The site in question poses a mixed chemical problem. Along a helix and the loop leading into it, exposed leucines sit among aspartate and glutamate side chains, so a binder has to cover greasy surface while accommodating the charges beside it. The target is a polymerase beta nucleotidyltransferase domain-containing protein from Endozoicomonas montiporae, and the binder is an antibody Fv with a heavy chain (HC) and a light chain (LC).

Target sequence: MSETICEQEKTDAIYLYGSRSKGTERADSDWDIAVLFSDYMEDLLERTARPQLLESKLESLLPDHDISIVDLREVPVPLQWNIIQGIKLYDRGIPVVRRMENAIISAWEKDYER

Starting design: VH: QVQLKQSDAELVKPGASVKISCKASGYNLIFSYSHWVKQKPEQGLDWIGYINIYWGTAKYNEKFKDKVTLTADKSSSTASMHLNSLTSEDSAVYFCKRSRDEVIYWGQGTTLTVSS VL: DILMTQSHKFMSTSVGDRVSITCKASQDIKKVVAWYQQKPGRSPKVLIYSTSIRYTGVPDRFTGSGSGTDFTLTISNVQSEDLTDYFCQQYFSGTTTFGVGTKLELK

The two are predicted to dock like this:
């Protein structure tokens, strides 16, 4: 999974979240994947389509998997928080990943923690 | 106040060539893609292609690859569309579009009339 | 190329009504659809992208729905300024395509 994603897109980190990360999945449950892309795509439509295009490529390459991709940068903080609490499938090992995770933690603690 | 300013309307003869330009002003959009669309009267939009302003790399709708050449001048944040071997089928309004972050910018449109 | 079909070229409505404009893709395009409004003599304006996300400044009376091949733009509480042209767009493939448009008119 993560190796295939890295072949298709420049990627800093990959997370598994949702039921499969918690061990509560059914056999037909989606693979809920979040990607921290290495680059920020400035075009709004292209940026928002990127996860779905990656899904389409992965469905072709991994037809046994029902895969859902989100862009970690583009989802709400509550979901970002859940994602980084999941399983990290890939980490490029650069400071950007740690800084992003720390920013998410800080945003969650400031506005949502209760 | 970002604006995309397109060149003025053109009236040209069949067989000629024309250049339609699209320049960003107010804020520099040099790192954006400039998309181009064609609209004939009372018809929908046809996507022509895009060009990356900074790198000058372009992608074309196959339908237009022999009609259109896209170029960019990053120093002026200008994208240009060159149409060759004009026929009456090329008469349309042409729009440029760019996007950055959460904002989409449209040019005002350039009317091309090809008339004998 | 992926064909985007808007089955109604014209639709009639009244101010205050609810109207739904449909678009069908020739193949599964997931949710990679945008909706545009265009007034005569003006450039297109994006209303909705990713099937259901409103572009900044777009009133909440505009909603989008669908997935796969069937997509709908719904305008609730139609206003007089809404009586204009609407286009769907797929941007799933590298070659983006548009529907031919639906003109919304006063009944």
């Amino acid at each position: 999974m993560s190796e295939t994603i890295c072949e298709q897109e420049k990627t800093d980190a990959i997370y598994l979240y949702g039921s499969r990360s918690k061990g509560t999945e059914r056999a037909d449950s989606d693979w809920d994947i979040a990607v921290l892309f290495s680059d920020y795509m400035e075009d709004l439509l292209e940026r928002t389509a990127r996860p779905q295009l990656l899904e389409s490529k992965l469905e072709s390459l991994l037809p046994d998997h029902d895969i859902s991709i989100v862009d970690l940068r583009e989802v709400p903080v509550p979901l970002q928080w859940n994602i980084i609490q999941g399983i990290k499938l890939y980490d490029r090992g650069i400071p950007v990943v740690r800084r992003m995770e720390n920013a998410i933690i800080s945003a969650w603690e400031k506005d949502y923690e209760r | 106040q970002v604006q995309l300013k397109q060149s003025d309307a053109e009236l040209v003869k069949p067989g000629a060539s024309v250049k339609i330009s699209c320049k960003a002003s107010g804020y520099n959009l040099i790192f954006s893609y400039s998309h181009w669309v064609k609209q004939k009267p009372e018809q929908g939009l046809d996507w022509i292609g895009y060009i990356n302003i900074y790198w000058g790399t372009a992608k074309y709708n196959e339908k237009f690859k022999d009609k259109v050449t896209l170029t960019a001048d990053k120093s002026s944040s200008t994208a240009s569309m060159h149409l060759n071997s004009l026929t009456s089928e090329d008469s349309a309004v042409y729009f440029c579009k760019r996007s950055r972050d959460e904002v989409i910018y449209w040019g005002q449109g350039t009317t091309l009339t090809v008339s004998s | 190329d992926i064909l985007m079909t808007q089955s109604h070229k014209f639709m009639s409505t009244s101010v205050g009504d609810r109207v739904s404009i449909t678009c069908k893709a020739s193949q599964d395009i997931k949710k990679v659809v945008a909706w545009y409004q265009q007034k005569p003599g003006r450039s297109p304006k994006v209303l909705i992208y990713s099937t259901s996300i409103r572009y900044t400044g777009v009133p909440d009376r505009f909603t989008g729905s669908g997935s796969g091949t069937d997509f709908t733009l719904t305008i609730s509480n139609v206003q007089s300024e809404d009586l204009t042209d609407y286009f769907c767009q797929q941007y799933f493939s590298g070659t983006t395509t548009f529907g031919v448009g639906t003109k919304l008119e006063l009944k």

Every structure and outcome here is computed, with no laboratory measurement behind it. Residues are numbered sequentially along each chain, not by an antibody scheme. Binder residues carry HC or LC, and all others belong to the target. Each design is made from, and compared with, the best so far, called the incumbent.

## Design 1: LC Y91P

Q: What happens when LC Y91P puts a proline into CDR-L3?

A: The mutation is predicted to be tolerated, and the starting design remains the incumbent. LC Tyr91 lies against Leu45 and Ala49 on the target helix, while proline reaches only Leu45. A small nonpolar ring appears to cover enough of this patch, though it offers no gain.

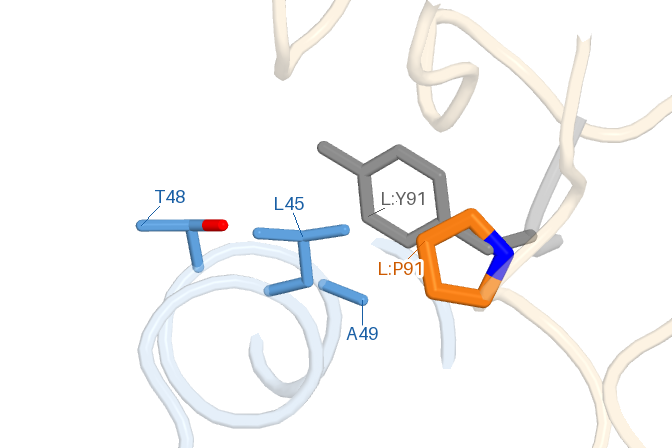
LC Y91P beside target Leu45, Thr48 and Ala49, with the old side chain in gray, the new one in orange and target residues in blue. Throughout, dashed lines are the polar contacts of just the one model drawn; the description keeps to bonds found in a majority of the models.

## Design 2: HC F31L/S99V

Q: How does HC F31L/S99V, in CDR-H1 and CDR-H3, fare?

A: The calculation strongly disfavors it and yields no reliable complex. In the incumbent, HC Phe31 only grazes Glu42, whereas HC Ser99 rests against Asp43 and hydrogen-bonds to the Leu44 backbone. Valine has no hydroxyl to offer and branches close to the main chain. That makes it the likelier culprit, but the two mutations are not separated here.

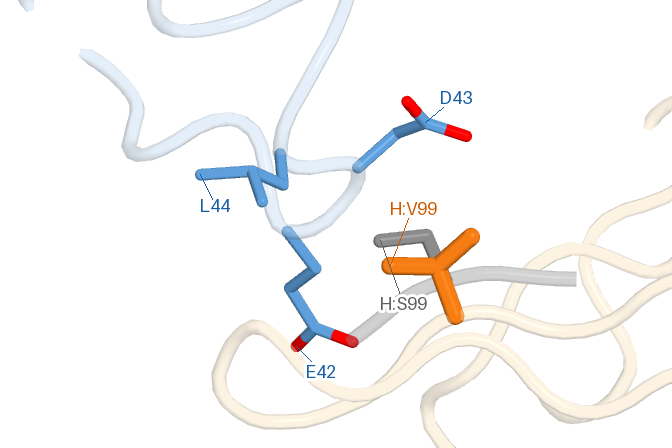
HC S99V with target Glu42, Asp43 and Leu44.

## Design 3: HC E102Q with LC V32E

Q: What follows from pairing HC E102Q in CDR-H3 with LC V32E in CDR-L1?

A: The pair is predicted to be severely damaging, and the model cannot place the binder with confidence. Beforehand, HC Glu102 forms a salt bridge with Arg47 while lying near the like-charged Glu74, and LC Val32 nestles against Ala49 and Gln52. Glutamine would give up the salt bridge, and glutamate would bring charge to a snug, uncharged contact. Either could be responsible.

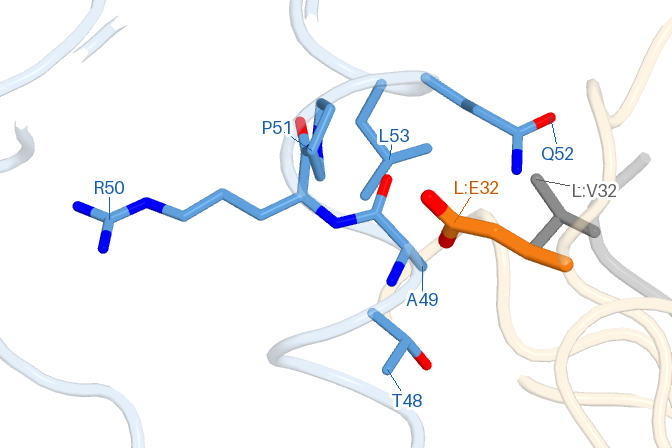
LC V32E laid onto the earlier design's pose, with target residues Thr48 through Leu53.

## Design 4: HC S99D

Q: What does the single CDR-H3 mutation HC S99D do?

A: It is predicted to impair binding greatly, and no trustworthy pose emerges. The serine it replaces touches Asp43 and bonds to the Leu44 backbone. Aspartate would set a carboxylate beside that of Asp43, with Glu42 next along the loop, so repulsion is a reasonable inference. Position 99 is evidently sensitive even when changed alone.

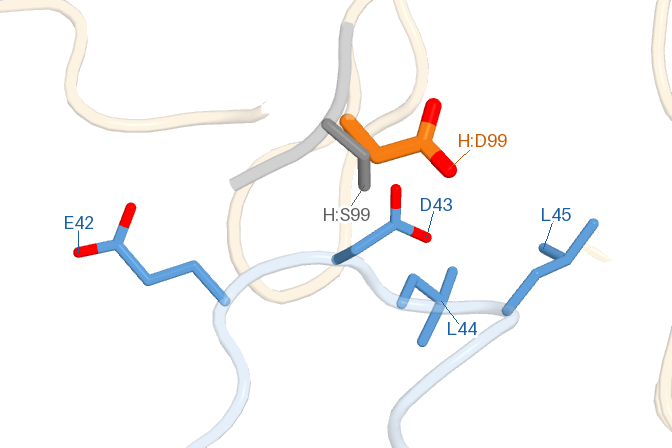
HC S99D with target Glu42, Asp43, Leu44 and Leu45.

## Design 5: HC D101G with LC Y91K

Q: What is the result of combining HC D101G in CDR-H3 with LC Y91K in CDR-L3?

A: The combination is heavily disfavored by the calculation, which leaves the pose uncertain. In the incumbent, HC Asp101 hydrogen-bonds to Tyr40 and makes backbone hydrogen bonds with Glu42 and Arg47. Glycine removes its side chain, while lysine puts a charge where LC Tyr91 covers the nonpolar Leu45 and Ala49. This design alone cannot apportion the loss.

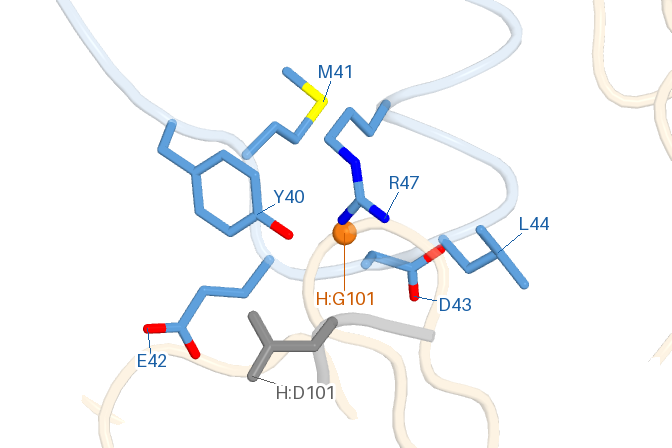
HC D101G laid onto the earlier design's pose, with target Tyr40 through Leu44 and Arg47.

## Design 6: LC K31R

Q: Does LC K31R, exchanging one basic residue for another in CDR-L1, make a difference?

A: It is predicted to be tolerated, with no real change, so the incumbent stands. LC Lys31 hydrogen-bonds to Gln52 through its backbone. Arginine keeps that bond and also leans against Gln52. A main-chain bond needs no particular side chain, which may explain the indifference.

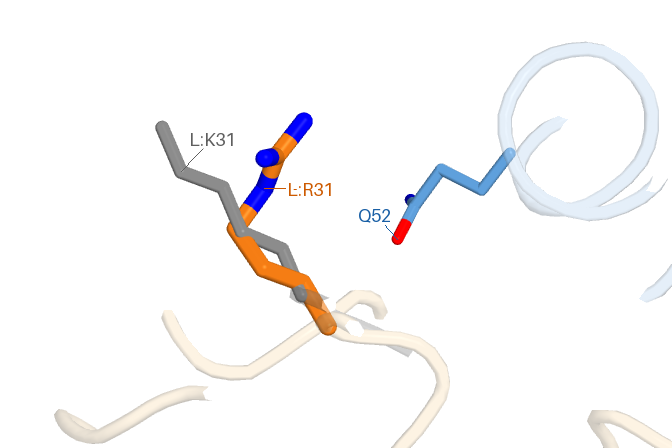
LC K31R beside target Gln52.

## Design 7: HC D101G/E102N

Q: What happens when HC D101G/E102N replaces two neighboring acids in CDR-H3?

A: The pair is predicted to improve binding and becomes the incumbent. HC Gly101 keeps the backbone hydrogen bond to Arg47, though the bonds to Tyr40 and Glu42 go. HC Asn102 hydrogen-bonds to Arg47 in place of the salt bridge, and no longer presents a negative charge to Glu74.

Shedding negative charge against an acidic surface plausibly outweighs the lost bonds, but neither mutation can claim the gain alone. Since glycine is acceptable here, suspicion in Design 5 shifts toward LC Y91K.

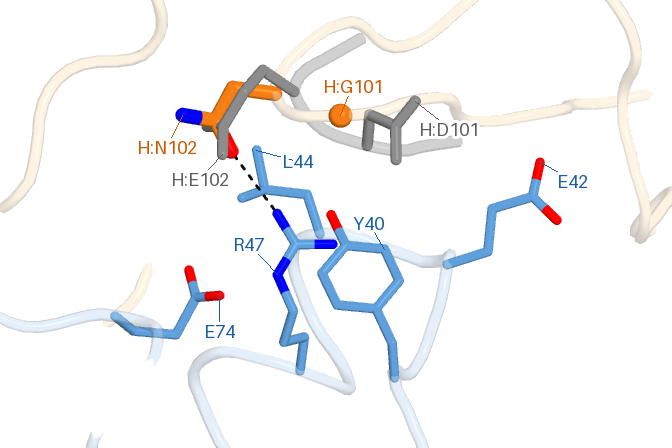
HC D101G/E102N with target Tyr40, Glu42, Leu44, Arg47 and Glu74.

## Design 8: LC K30E/Y49L

Q: How does the incumbent respond to LC K30E/Y49L, in CDR-L1 and the framework?

A: The calculation disfavors this design by a wide margin. LC Lys30 lies along Gln52 and forms salt bridges with Glu55 and Glu59, whereas glutamate manages only a hydrogen bond to Ser56. LC Leu49 retains the tyrosine's contacts with Leu44 and Leu45 but misses Thr48. Nearby, LC Lys31 loses its bond to Gln52 and LC Phe92 leaves Ser56. Charge reversal opposite two glutamates is the obvious suspect, although this pair does not isolate it.

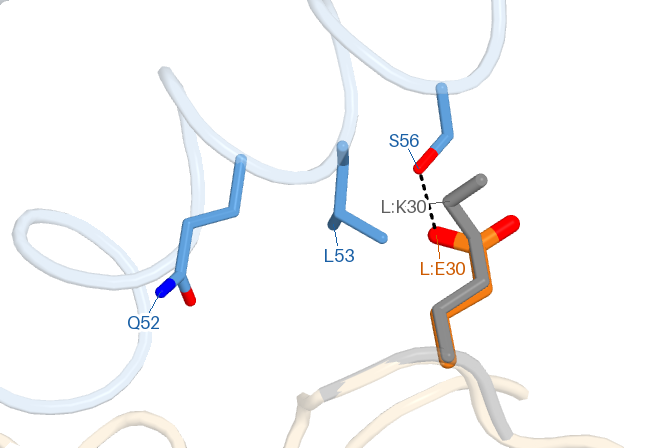
LC K30E with target Gln52, Leu53 and Ser56, the old binder laid onto the new pose.

## Design 9: HC F31L/S99I

Q: What comes of HC F31L/S99I, in CDR-H1 and CDR-H3?

A: A large loss of binding is predicted. HC Phe31 skims Glu42, and leucine makes no lasting contact. In this incumbent, HC Ser99 both touches Asp43 and hydrogen-bonds to it, while isoleucine only touches it. HC His35 gains a bond to Asp43, but HC Gly101 loses its backbone bond to Arg47. As in Design 2, a branched nonpolar residue seems ill-suited to this polar spot, though HC F31L again accompanies it.

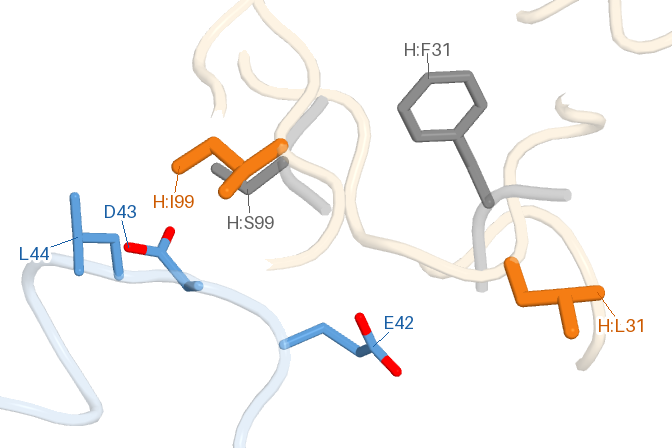
HC F31L/S99I with target Glu42, Asp43 and Leu44.

## Design 10: LC V32E

Q: What does LC V32E do by itself in CDR-L1?

A: It is predicted to be highly damaging. LC Val32 touches Gln52 in this incumbent, and glutamate reaches Ala49 as well. However, LC Lys30 loses its contact with Gln52 and its salt bridge with Glu55, and LC Lys31 loses its backbone bond to Gln52. The longer, charged side chain seems to unsettle the loop's hold on the helix. This mutation could be enough to account for Design 3.

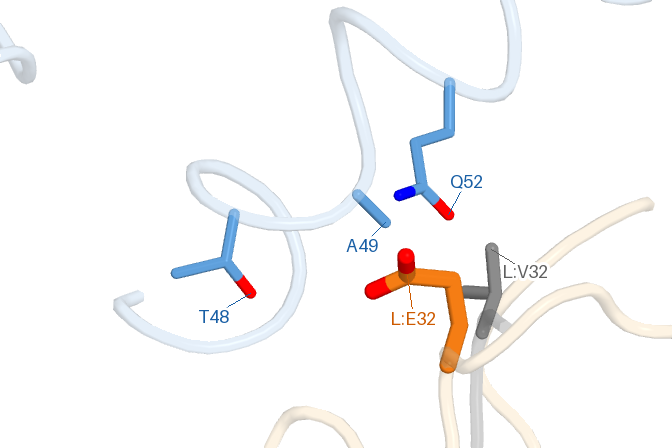
LC V32E with target Thr48, Ala49 and Gln52.

## Design 11: LC Y49L

Q: And what of the framework mutation LC Y49L alone?

A: The calculation finds it neutral, and the incumbent is kept. Leucine covers Leu44 and Leu45 as tyrosine does, giving up Thr48, while HC His35 picks up a hydrogen bond to Asp43. Nonpolar cover apparently suffices here without an aromatic ring. Because Design 8 comes from the same incumbent, its loss now points to LC K30E.

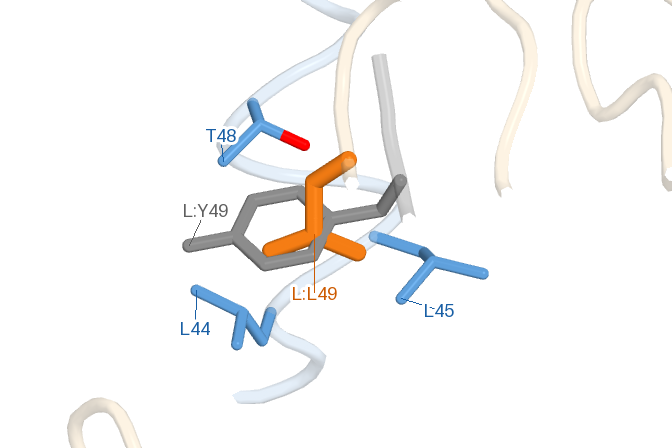
LC Y49L with target Leu44, Leu45 and Thr48.

## Design 12: HC F31K/R100I

Q: How does HC F31K/R100I, in CDR-H1 and CDR-H3, compare?

A: It is predicted to be advantageous and takes over as incumbent. Both positions merely brush Glu42, before and after. HC His35 gains a hydrogen bond to Asp43, but that bond also appears in Designs 9 and 11 without an overall benefit. The contacts do not explain this result, and neither mutation can be singled out.

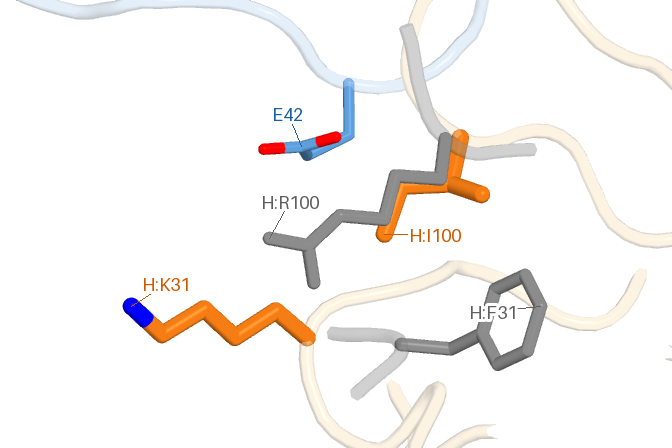
HC F31K/R100I near target Glu42.

## Design 13: LC Y91H/F92Y

Q: What is the effect of changing two CDR-L3 rings with LC Y91H/F92Y?

A: The calculation disfavors the pair, so it is set aside. LC His91 stays against Leu45 and hydrogen-bonds to its backbone, but lacks the tyrosine's contact with Ala49. LC Tyr92 keeps the phenylalanine's contacts with Leu53 and Ser56 and adds a hydrogen bond to Ser56.

Losing Ala49 is an unlikely explanation by itself, since proline does the same in Design 1. The new polar groups may instead cost more to strip of water than their bonds repay. Which mutation matters is unresolved.

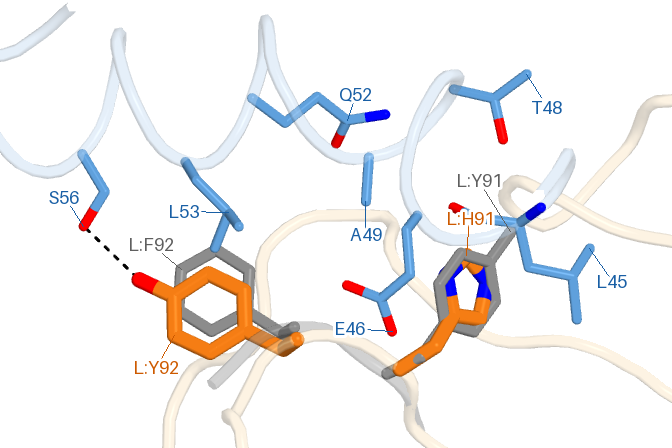
LC Y91H/F92Y with target residues including Leu45, Ala49, Leu53 and Ser56.

## Design 14: HC Y33K

Q: What happens when HC Y33K places a lysine in CDR-H1?

A: The calculation favors it, making this the incumbent. HC Tyr33 has no consistent contact with the target, whereas lysine forms a salt bridge with Glu46. Elsewhere, LC Lys30 gains contact with Ser56. This single mutation earns the credit, most plausibly because its long, positive side chain reaches an acid that the tyrosine leaves unused.

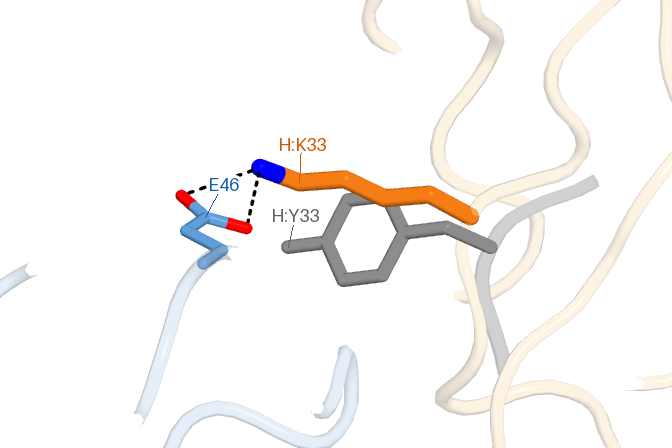
HC Y33K beside target Glu46.

## Design 15: LC S50R

Q: How does an arginine in CDR-L2, LC S50R, perform?

A: It is predicted to impair binding and is not carried forward. LC Ser50 scarcely meets Thr48, while arginine presses against it and hydrogen-bonds to its backbone. These added contacts do not account for the decline. One possibility is that a bulky charge is costly here because it finds no acidic partner.

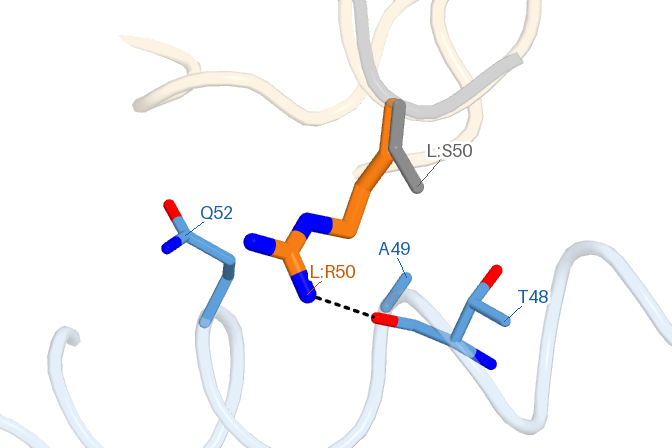
LC S50R with target Thr48, Ala49 and Gln52.

## Design 16: HC S99D/I100R

Q: What results from HC S99D/I100R in CDR-H3?

A: The pair is predicted to be damaging, and the incumbent holds. HC Asp99 preserves the serine's contact with Asp43 and its bond to the Leu44 backbone, but sets like charges close together. Position 100, restored to arginine, still only grazes Glu42. HC Ser32 gains contact with Glu42 and HC Ile104 with Leu44, while LC Lys30 no longer lies against Glu55. Repulsion from Asp43 fits Design 4 too, though undoing part of Design 12 may contribute.

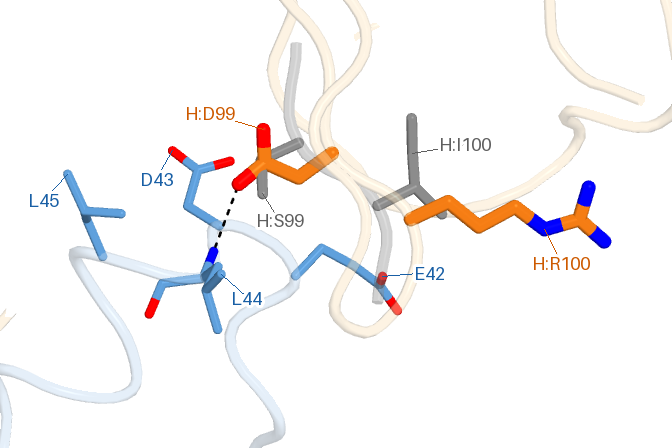
HC S99D/I100R with target Glu42, Asp43, Leu44 and Leu45.

## The resulting design

Design 14 is the overall best. It carries HC F31K/Y33K/R100I/D101G/E102N with an unchanged LC, has a confidently modelled interface, and is predicted to bind far better than the start.

Final design: VH: QVQLKQSDAELVKPGASVKISCKASGYNLIKSKSHWVKQKPEQGLDWIGYINIYWGTAKYNEKFKDKVTLTADKSSSTASMHLNSLTSEDSAVYFCKRSIGNVIYWGQGTTLTVSS VL: DILMTQSHKFMSTSVGDRVSITCKASQDIKKVVAWYQQKPGRSPKVLIYSTSIRYTGVPDRFTGSGSGTDFTLTISNVQSEDLTDYFCQQYFSGTTTFGVGTKLELK

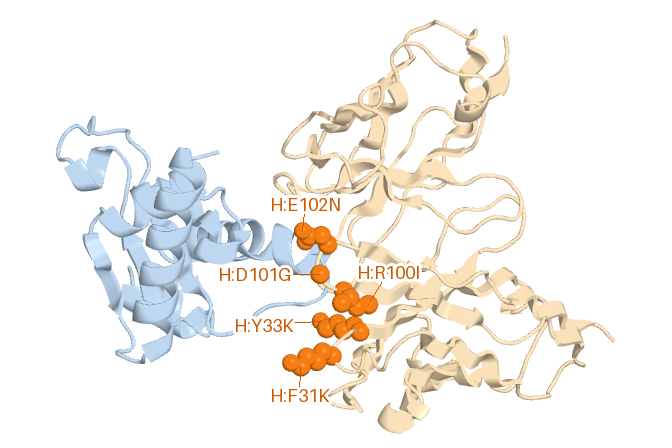
The whole final complex, with the target in pale blue, the binder in pale orange and side chains that differ from the start as orange spheres.

## What this target wants

The predictions favor positive charge aimed at particular acids: HC Lys33 at Glu46, and LC Lys30 at Glu55 and Glu59. In CDR-H3 they favor small, uncharged residues, with HC Ser99 against Asp43 and the Leu44 backbone, HC Gly101 bonding through its backbone to Glu42 and Arg47, and HC Asn102 bonding to Arg47. HC Lys31 and HC Ile100 are favored as a pair, for unclear reasons.

The helix calls for largely nonpolar cover. LC Tyr49 and LC Tyr55 lie over Leu44, LC Tyr91 over Leu45 and Ala49, LC Phe92 over Leu53 and Ser56, and the compact LC Val32 against Ala49 and Gln52. Leucine at LC 49 and proline at LC 91 are each tolerated.

The calculations argue against acids at HC 99, LC 30 and LC 32, and against arginine at LC 50. On the weaker evidence of paired mutations, they also discourage branched nonpolar residues at HC 99, lysine at LC 91, and more polar rings at LC 91 and 92.